# Designing a minibinder for a high-potential iron-sulfur protein

The target is a high-potential iron-sulfur protein from Betaproteobacteria.

Target sequence: MNNSRRTFLITSIGVASTIALSSRQAFADAPKVAESDPTAQALGYKEDATKVDKAKYPKYAAGQDCGNCSFYQGKPTDAYAPCPMFAGKQVASKGWCSAYNKKG

Starting binder sequence: LEHLVRRMMRLMERMRRRLSHELKKDMRKIERDAKRDIREARKNGMSKHDLMKIAMKALLRMQPILAADPSVDEEYTEFVVFIAELQ

Computed backbone of the complex, before any changes:
Amino acid sequence: MNNSRRTFLITSIGVASTIALSSRQAFADAPKVAESDPTAQALGYKEDATKVDKAKYPKYAAGQDCGNCSFYQGKPTDAYAPCPMFAGKQVASKGWCSAYNKKG
Amino acid sequence: LEHLVRRMMRLMERMRRRLSHELKKDMRKIERDAKRDIREARKNGMSKHDLMKIAMKALLRMQPILAADPSVDEEYTEFVVFIAELQ
Repeated sequence: MNNSRRTFLITSIGVASTIALSSRQAFADAPKVAESDPTAQALGYKEDATKVDKAKYPKYAAGQDCGNCSFYQGKPTDAYAPCPMFAGKQVASKGWCSAYNKKG
Repeated sequence: LEHLVRRMMRLMERMRRRLSHELKKDMRKIERDAKRDIREARKNGMSKHDLMKIAMKALLRMQPILAADPSVDEEYTEFVVFIAELQ
């Protein structure tokens, strides 16, 4: 009749103690557009809009950048965000390309 | 402007011809919808800006197709350049 064990009622279940796995990596962001990419070359993309070749791209005007472009898929405060012109690769918010279209 | 429409549709056709069977079906739907959108735009005197918007809609739908079959990346780039020329 001595089947009861003192340890039988211990909370052996709820001791999942260390779940703070801060090493869990968030999913990696889409790759950034390289200025050497064929599409970037074709569109005159620069990560820094002030480096745009204005002789080749006379449509460029100061104040235009990806951060205020209708194709930019991020917040203006994001340093990088995806752009459909580059198949979802990330463009710099301060960048520019010849497909620029003012938001609004 | 009709030359630009033909160029757009030819680019989409070239991409479709290289795609796998399942992706061809998706591409055909995008092509049909683009043709419909062009017919509607003609009713109101289609502008280059109207064509650019139609091409952008198609490009956004083609993104997952390119992700599934990167072999058409050259055709995708040509379509992107076409959109930039419409600006």

Every structure here is a computed model, and every binding outcome is a prediction drawn from such models rather than a measurement.

## Tyr76Leu + Val80Tyr

On binder helix 4, Tyr76 hydrogen-bonds to the backbone of target Pro84 and touches Ala87, while Val80 rests against target Leu43 and Met85. What is the predicted binding consequence of Tyr76Leu + Val80Tyr?

Result: Greatly reduced binding is predicted, so the starting sequence remains the working design. The model finds no reliable placement for the variant. Tyrosine may be too bulky for the valine's space, though the two changes cannot be separated.

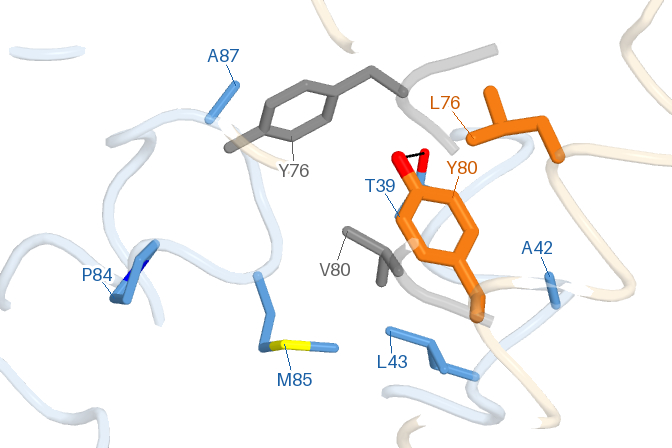
Val80Tyr and Tyr76Leu, with old side chains in gray, new ones in orange, and target residues including Leu43, Pro84 and Met85 in blue. Dashes in these pictures mark polar contacts in a single prediction; a bond that most other predictions lack is treated as absent in the text.

## Gln63His + Val80Met

Gln63, on binder helix 3, touches target Pro84, and Val80 meets target Leu43 and Met85. Is Gln63His + Val80Met an upgrade?

Result: No, it is a large predicted downgrade, with no trustworthy complex to inspect. Methionine keeps position 80 hydrophobic, so any harm done there probably comes from its length or flexibility.

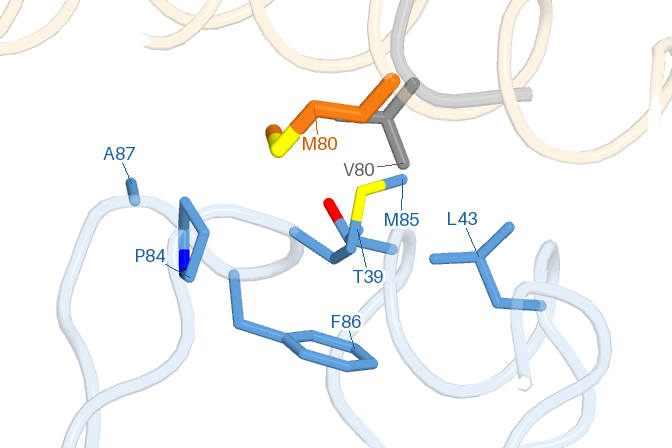
Val80Met beside target Thr39, Leu43 and Met85.

## Leu59Phe + Thr77Ser

Leu59, on binder helix 3, lies against target Pro84 and Met85. Thr77, on helix 4, both touches and hydrogen-bonds to target Thr39. Is the interaction likely to be reinforced by Leu59Phe + Thr77Ser?

Result: No, it is predicted to be undermined, and the binder's position becomes uncertain. Serine keeps a hydroxyl but lacks threonine's methyl group, while phenylalanine adds a rigid ring. Either could spoil the fit.

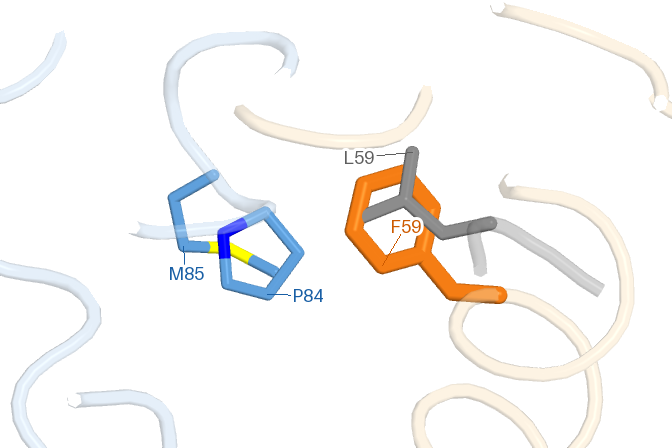
Leu59Phe beside target Pro84 and Met85.

## Val80Thr + Val81Leu

Binder Val80 contacts target Leu43 and Met85, while its neighbour Val81 only grazes target Ala42 and Leu43. Is Val80Thr + Val81Leu expected to bind more tightly or more loosely than the working design?

Result: More loosely, by prediction. Leu81 now settles against target Ala42 and Leu43, and binder Gln63 reaches target Ala87, but Thr80 retains only target Met85. Threonine has nearly valine's shape, so the cost may lie in bringing a hydroxyl to a hydrophobic patch.

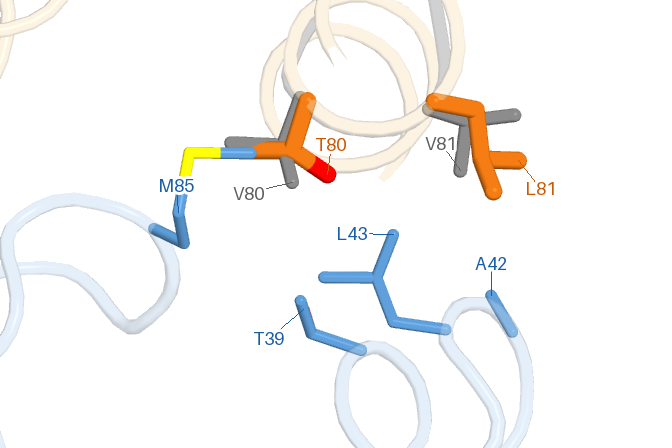
Val80Thr and Val81Leu with target Ala42, Leu43 and Met85.

## Gln63His + Thr77His

Binder Gln63 leans on target Pro84, and binder Thr77 hydrogen-bonds to target Thr39. Does Gln63His + Thr77His strengthen the binder's modelled hold?

Result: No, predicted binding gets weaker. No dependable arrangement emerges, so contacts cannot settle the cause. A histidine ring may be unable to reproduce the close hydrogen bond of the small threonine.

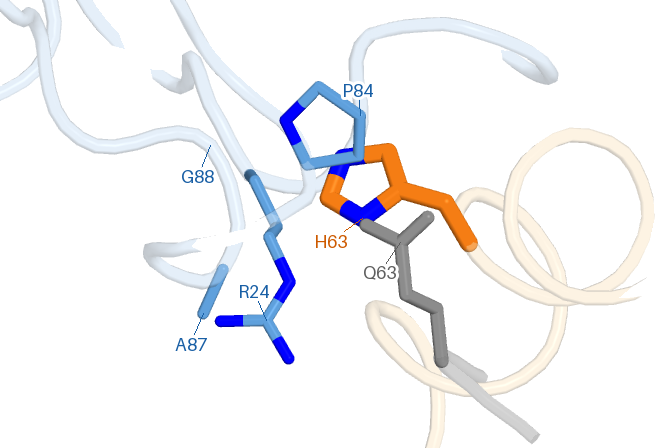
Gln63His near target Pro84, Ala87 and Gly88.

## Leu59Phe + Gln87Phe

Binder Leu59 sits against target Pro84 and Met85. Gln87, in the loop that ends the binder, touches target Asn101. How is Leu59Phe + Gln87Phe predicted to affect binding?

Result: Reduced binding is predicted. Phe59 keeps the leucine's partners, and Phe87 touches target Phe71 as well as Asn101, so the contacts do not explain the decline. Leu59Phe also appears in an earlier losing variant, which casts suspicion on it without isolating it.

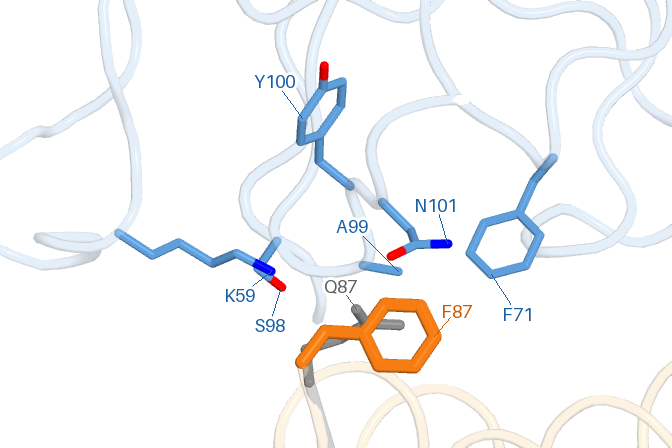
Gln87Phe with target Phe71, Tyr100 and Asn101.

## Gln63Leu + Tyr76Asn

Binder Gln63 touches target Pro84, while binder Tyr76 hydrogen-bonds to that proline's backbone and contacts target Ala87. Is Gln63Leu + Tyr76Asn an upgrade?

Result: No, the prediction is more of a sidegrade, and the variant is not kept. The binder sits differently, with Leu63 against target Pro84 and Met85 and Asn76 lacking a lasting partner. New hydrophobic contact may offset what the tyrosine provided, although the shift complicates the comparison.

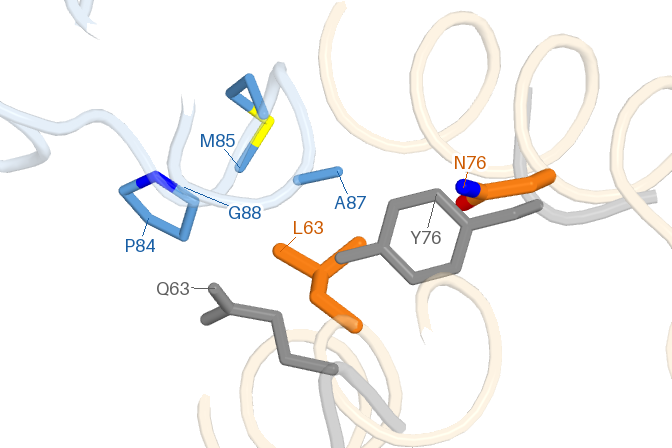
Gln63Leu and Tyr76Asn near target Pro84, Met85 and Ala87.

## Gln63Glu + Val80Thr

Binder Gln63 meets target Pro84, and binder Val80 spans target Leu43 and Met85. Is Gln63Glu + Val80Thr likely to reinforce the interaction?

Result: No, the model suggests it is undermined. Glu63 touches target Pro84 and Ala87 and hydrogen-bonds to the Gly88 backbone, while Thr80 again contacts only target Met85. A second decline with threonine suggests that position 80 prefers a nonpolar side chain.

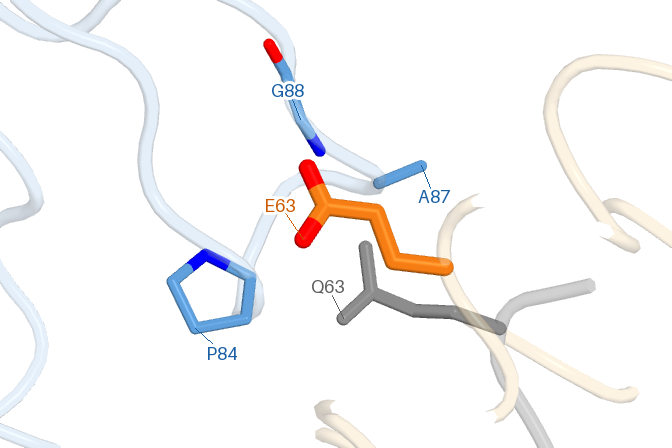
Gln63Glu with target Pro84, Ala87 and Gly88.

## Leu59Phe + Val80Trp

Binder Leu59 and Val80 share target Met85, the former also touching target Pro84 and the latter Leu43. Relative to the working design, is Leu59Phe + Val80Trp predicted to be a tighter or a looser binder?

Result: Much looser, in the prediction, and no convincing complex forms. Two large rings directed at the same methionine could plausibly hold the helices off the target.

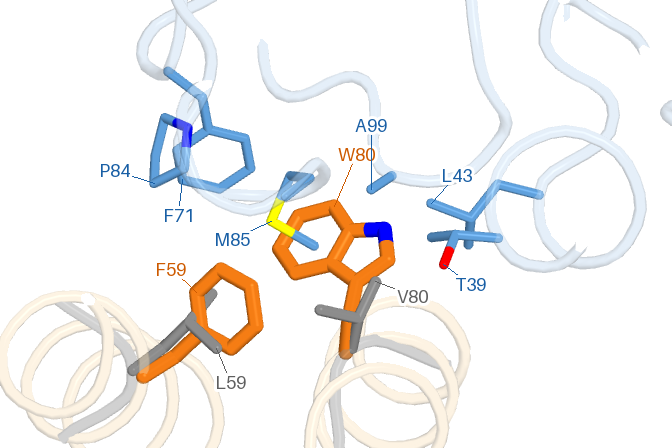
Val80Trp and Leu59Phe, with the variant laid onto the earlier design's pose, near target Leu43, Pro84 and Met85.

## Met56Glu + Ile83Val

Met56, on binder helix 3, contacts target Phe71, Pro84 and Met85. Ile83, on helix 4, also rests on target Met85. Does Met56Glu + Ile83Val strengthen the computed hold on the target?

Result: No, computed binding weakens. Glu56 keeps only target Phe71, and Val83 still reaches target Met85. A negative charge may suit this spot poorly, or the shorter valine may cover the methionine less well.

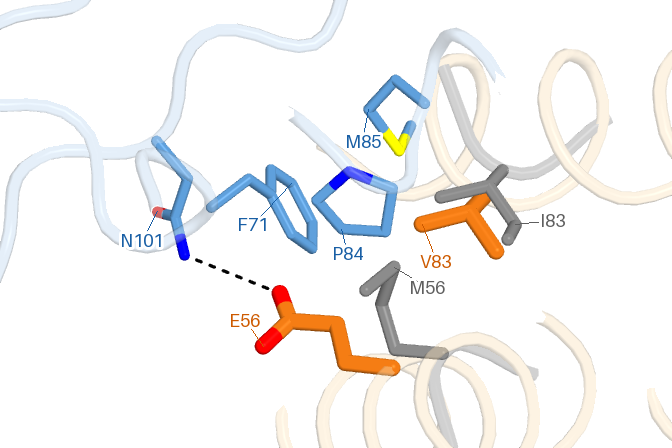
Met56Glu and Ile83Val with target Phe71, Pro84 and Met85.

## Met56Arg + Gln63Arg

Binder Met56 lies across target Phe71, Pro84 and Met85, and binder Gln63 touches the same proline. What binding consequence is expected from Met56Arg + Gln63Arg?

Result: Predicted binding is essentially unaltered, so the working design stays. Arg56 touches target Phe71 and hydrogen-bonds to both the backbone and the side chain of Ser70. Arg63 hydrogen-bonds to target Gln73 and touches Gly88. These polar links may roughly repay the contact both positions give up around target Pro84.

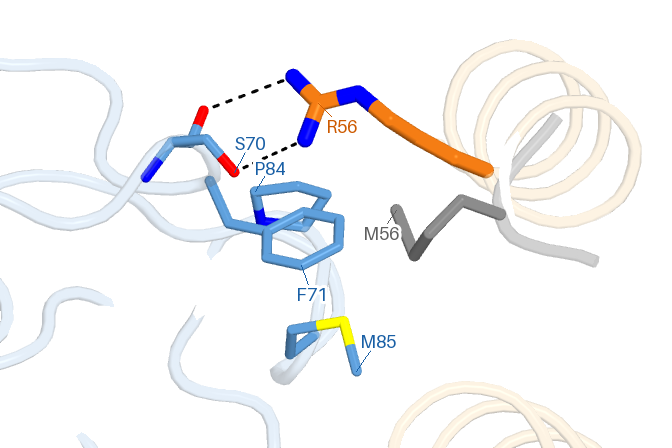
Met56Arg with target Ser70, Phe71, Pro84 and Met85.

## Met56Lys + Gln87Asn

Binder Met56 contacts target Phe71, Pro84 and Met85, while the binder's terminal Gln87 rests on target Asn101. Is Met56Lys + Gln87Asn an upgrade?

Result: Yes, it is a predicted upgrade, and both changes enter the working design. Lys56 touches target Phe71 and hydrogen-bonds to the Ser70 backbone. Asn87 hydrogen-bonds to the backbones of target Ala99 and Tyr100, and binder Gln63 gains contact with target Ala87. Lysine probably suits its site because its carbon chain can lie along a ring while its tip donates a hydrogen bond, but either change could supply the gain.

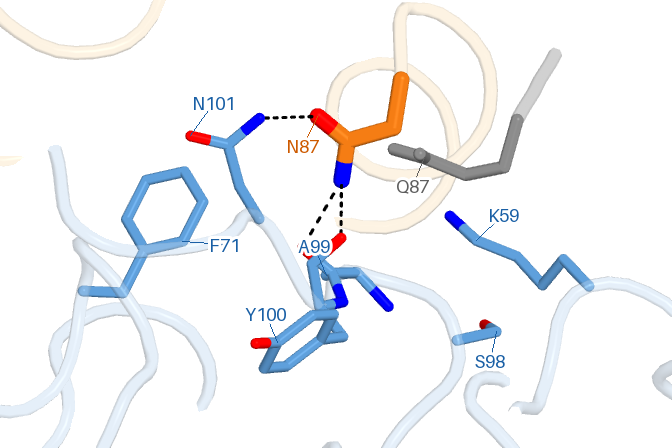
Gln87Asn with target Ala99, Tyr100 and Asn101.

## Ala68Glu + Asn87Tyr

Ala68, on binder helix 3, has no consistent target partner. Binder Asn87 hydrogen-bonds to the backbones of target Ala99 and Tyr100. Is the interaction likely to be reinforced by Ala68Glu + Asn87Tyr?

Result: Yes, it is predicted to be reinforced, and both changes carry forward. Tyr87 trades the backbone bonds for contact with target Phe71 and Asn101, while Glu68 finds no steady partner. Elsewhere, binder Leu59 reaches target Phe71, Gln63 hydrogen-bonds to target Gln73, and Tyr76 meets target Met85, though Thr77 keeps only its hydrogen bond to target Thr39. Aromatic contact with Phe71 may help, as may these wider adjustments.

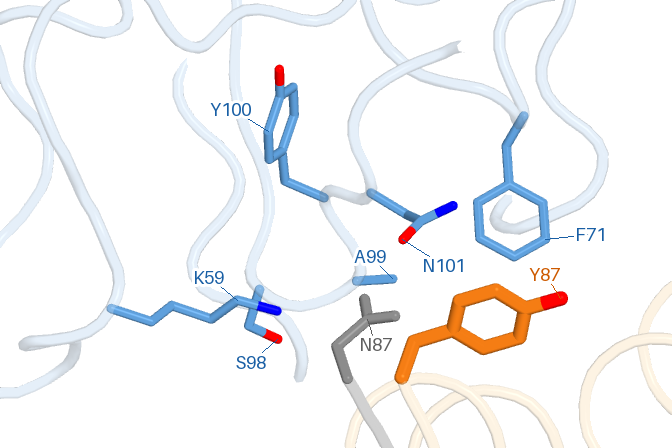
Asn87Tyr with target Phe71, Ala99, Tyr100 and Asn101.

## Gln63Lys + Ile83Val

Binder Gln63 now hydrogen-bonds to target Gln73 and touches Pro84, Ala87 and Gly88. Binder Ile83 contacts target Phe71 and Met85. Is Gln63Lys + Ile83Val predicted to be a tighter or a looser binder than the working design?

Result: Far looser, as modelled. Lys63 keeps only target Ala87 and Gly88, and Val83 only target Met85. Binder Leu59 exchanges target Phe71 and Pro84 for Met85, and binder Tyr76 loses a hydrogen bond to that methionine's backbone. The damage seems to spread across both helices.

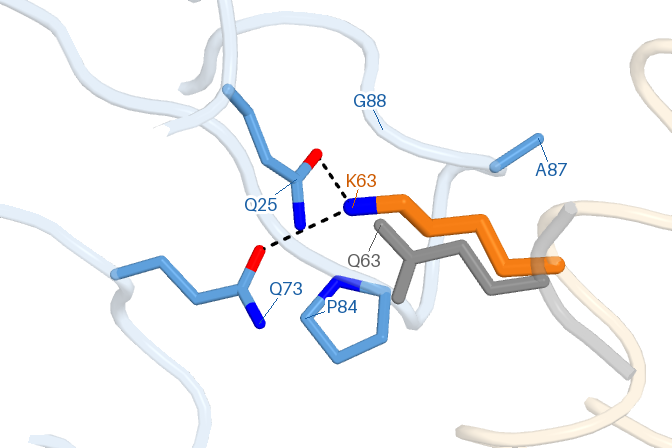
Gln63Lys, with the old binder laid onto the new pose, near target Gln73, Pro84, Ala87 and Gly88.

## Thr77Leu + Ile83Trp

Binder Thr77 hydrogen-bonds to target Thr39, and binder Ile83 nestles against target Phe71 and Met85. Does Thr77Leu + Ile83Trp strengthen the binder's predicted grip?

Result: No, predicted binding gets much weaker, and the binder cannot be placed with confidence. Leucine has no hydroxyl to offer target Thr39, and tryptophan may overfill the isoleucine's space.

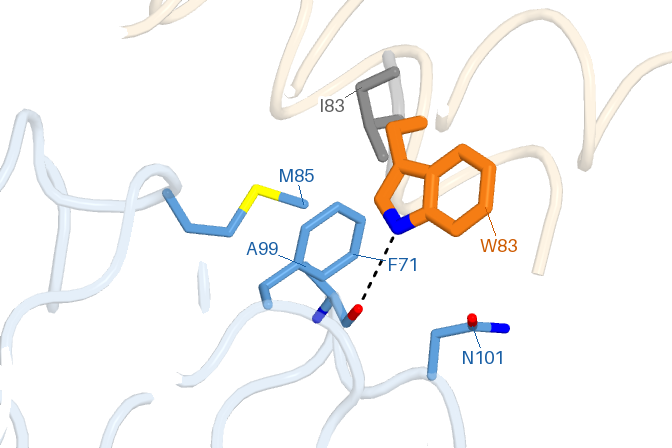
Ile83Trp with target Phe71, Met85, Ala99 and Asn101.

## His49Asp + Val80Leu

His49, on binder helix 3, makes no lasting target contact, and binder Val80 now touches only target Met85. What is the predicted effect of His49Asp + Val80Leu on binding?

Result: Reduced binding is expected. Asp49 remains unpartnered and Leu80 reaches target Leu43 as well as Met85, but binder Tyr76 loses its contact with target Phe86 and its hydrogen bond to the Met85 backbone. Even one extra carbon at position 80 may nudge the helix, though an effect of the new charge cannot be excluded.

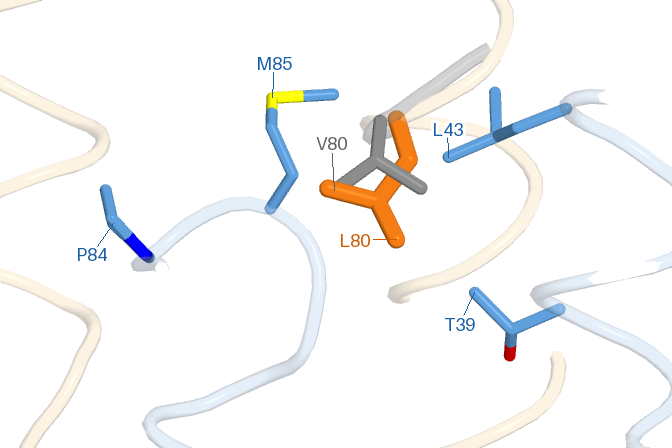
Val80Leu with target Leu43, Pro84 and Met85.

## Ala67Leu + Tyr76Met

Ala67, on binder helix 3, just brushes target Ala87. Binder Tyr76 hydrogen-bonds to the backbones of target Pro84, Met85 and Ala87 and lies against Met85, Phe86 and Ala87. Is Ala67Leu + Tyr76Met an upgrade?

Result: Yes, it is a large predicted upgrade and becomes the working design. Met76 contacts target Thr39 and Ala87, while Leu67 only skims target Ala30, Ala87 and Lys89. Binder Leu59 gains target Met85, and both it and binder Ile83 leave target Phe71. The contacts do not readily explain such a gain, given the lost hydrogen bonds. Flexible methionine may let the helices seat more comfortably, and Leu67 may also contribute.

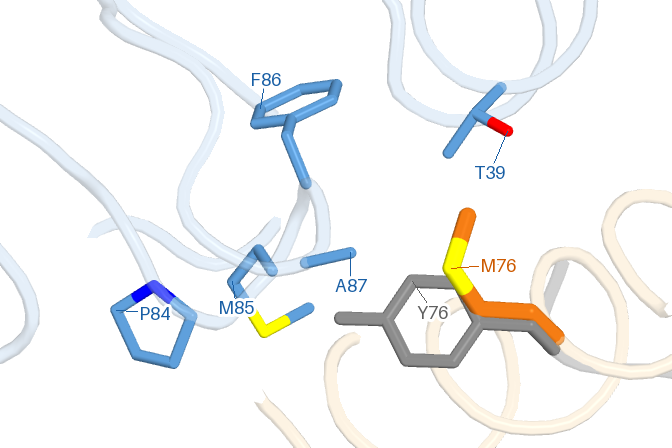
Tyr76Met with target Thr39, Met85, Phe86 and Ala87.

## Thr77Ile + Val81Tyr

Binder Thr77 still hydrogen-bonds to target Thr39, and binder Val81 lightly touches target Ala42 and Leu43. Is Thr77Ile + Val81Tyr likely to reinforce the interaction?

Result: No, it is predicted to be severely undermined, with no reliable bound arrangement. Isoleucine keeps threonine's branching but cannot make its hydrogen bond, and tyrosine may crowd the target helix bearing Ala42 and Leu43.

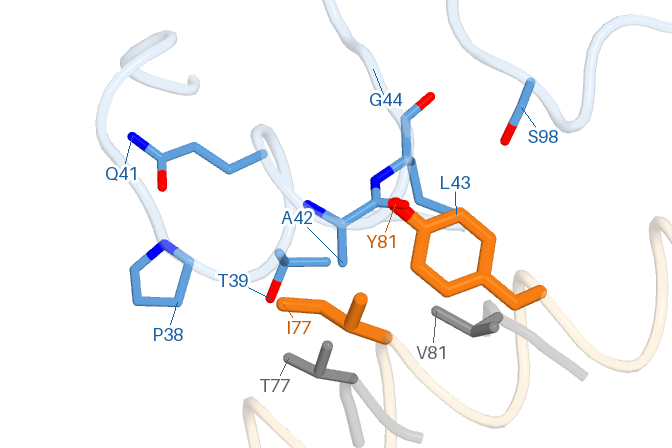
Val81Tyr and Thr77Ile, with the variant laid onto the earlier design's pose, near target Thr39, Ala42 and Leu43.

## Met56Lys + Ala67Leu + Ala68Glu + Tyr76Met + Gln87Tyr

The best design overall carries these five changes. Its interface is modelled with confidence, and it is predicted to bind far better than the starting design.

Final binder sequence: LEHLVRRMMRLMERMRRRLSHELKKDMRKIERDAKRDIREARKNGMSKHDLMKIAKKALLRMQPILLEDPSVDEEMTEFVVFIAELY

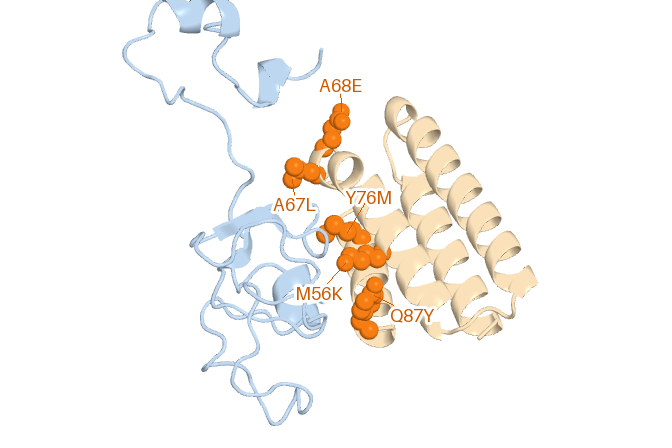
The whole final complex, with the target in pale blue, the binder in pale orange, and side chains that differ from the start as orange spheres.

The predictions favor a binder that covers target Pro84 and Met85 with modest aliphatic side chains, here Leu59, Leu60, Val80 and Ile83, with binder Ala84 against target Ala99. Around this centre they favor hydrogen-bonding residues: Lys56 to the backbone of target Ser70, Gln63 to target Gln73, and Thr77 to target Thr39. They also favor a flexible, hydrophobic Met76 beside target Thr39 and Ala87, accompanied by binder Leu67, and an aromatic Tyr87 against target Phe71 and Asn101.

Because the changes come in pairs, each single-position preference is an inference. The most consistent warning concerns binder Val80, where every variant with a larger or more polar residue fares worse. The predictions also disfavor variants that replace binder Thr77, shrink or enlarge Ile83, enlarge Val81, or put phenylalanine at 59 or glutamate at 56. Overall, they favor a compact hydrophobic centre without added bulk, bordered by well-placed hydrogen bonds.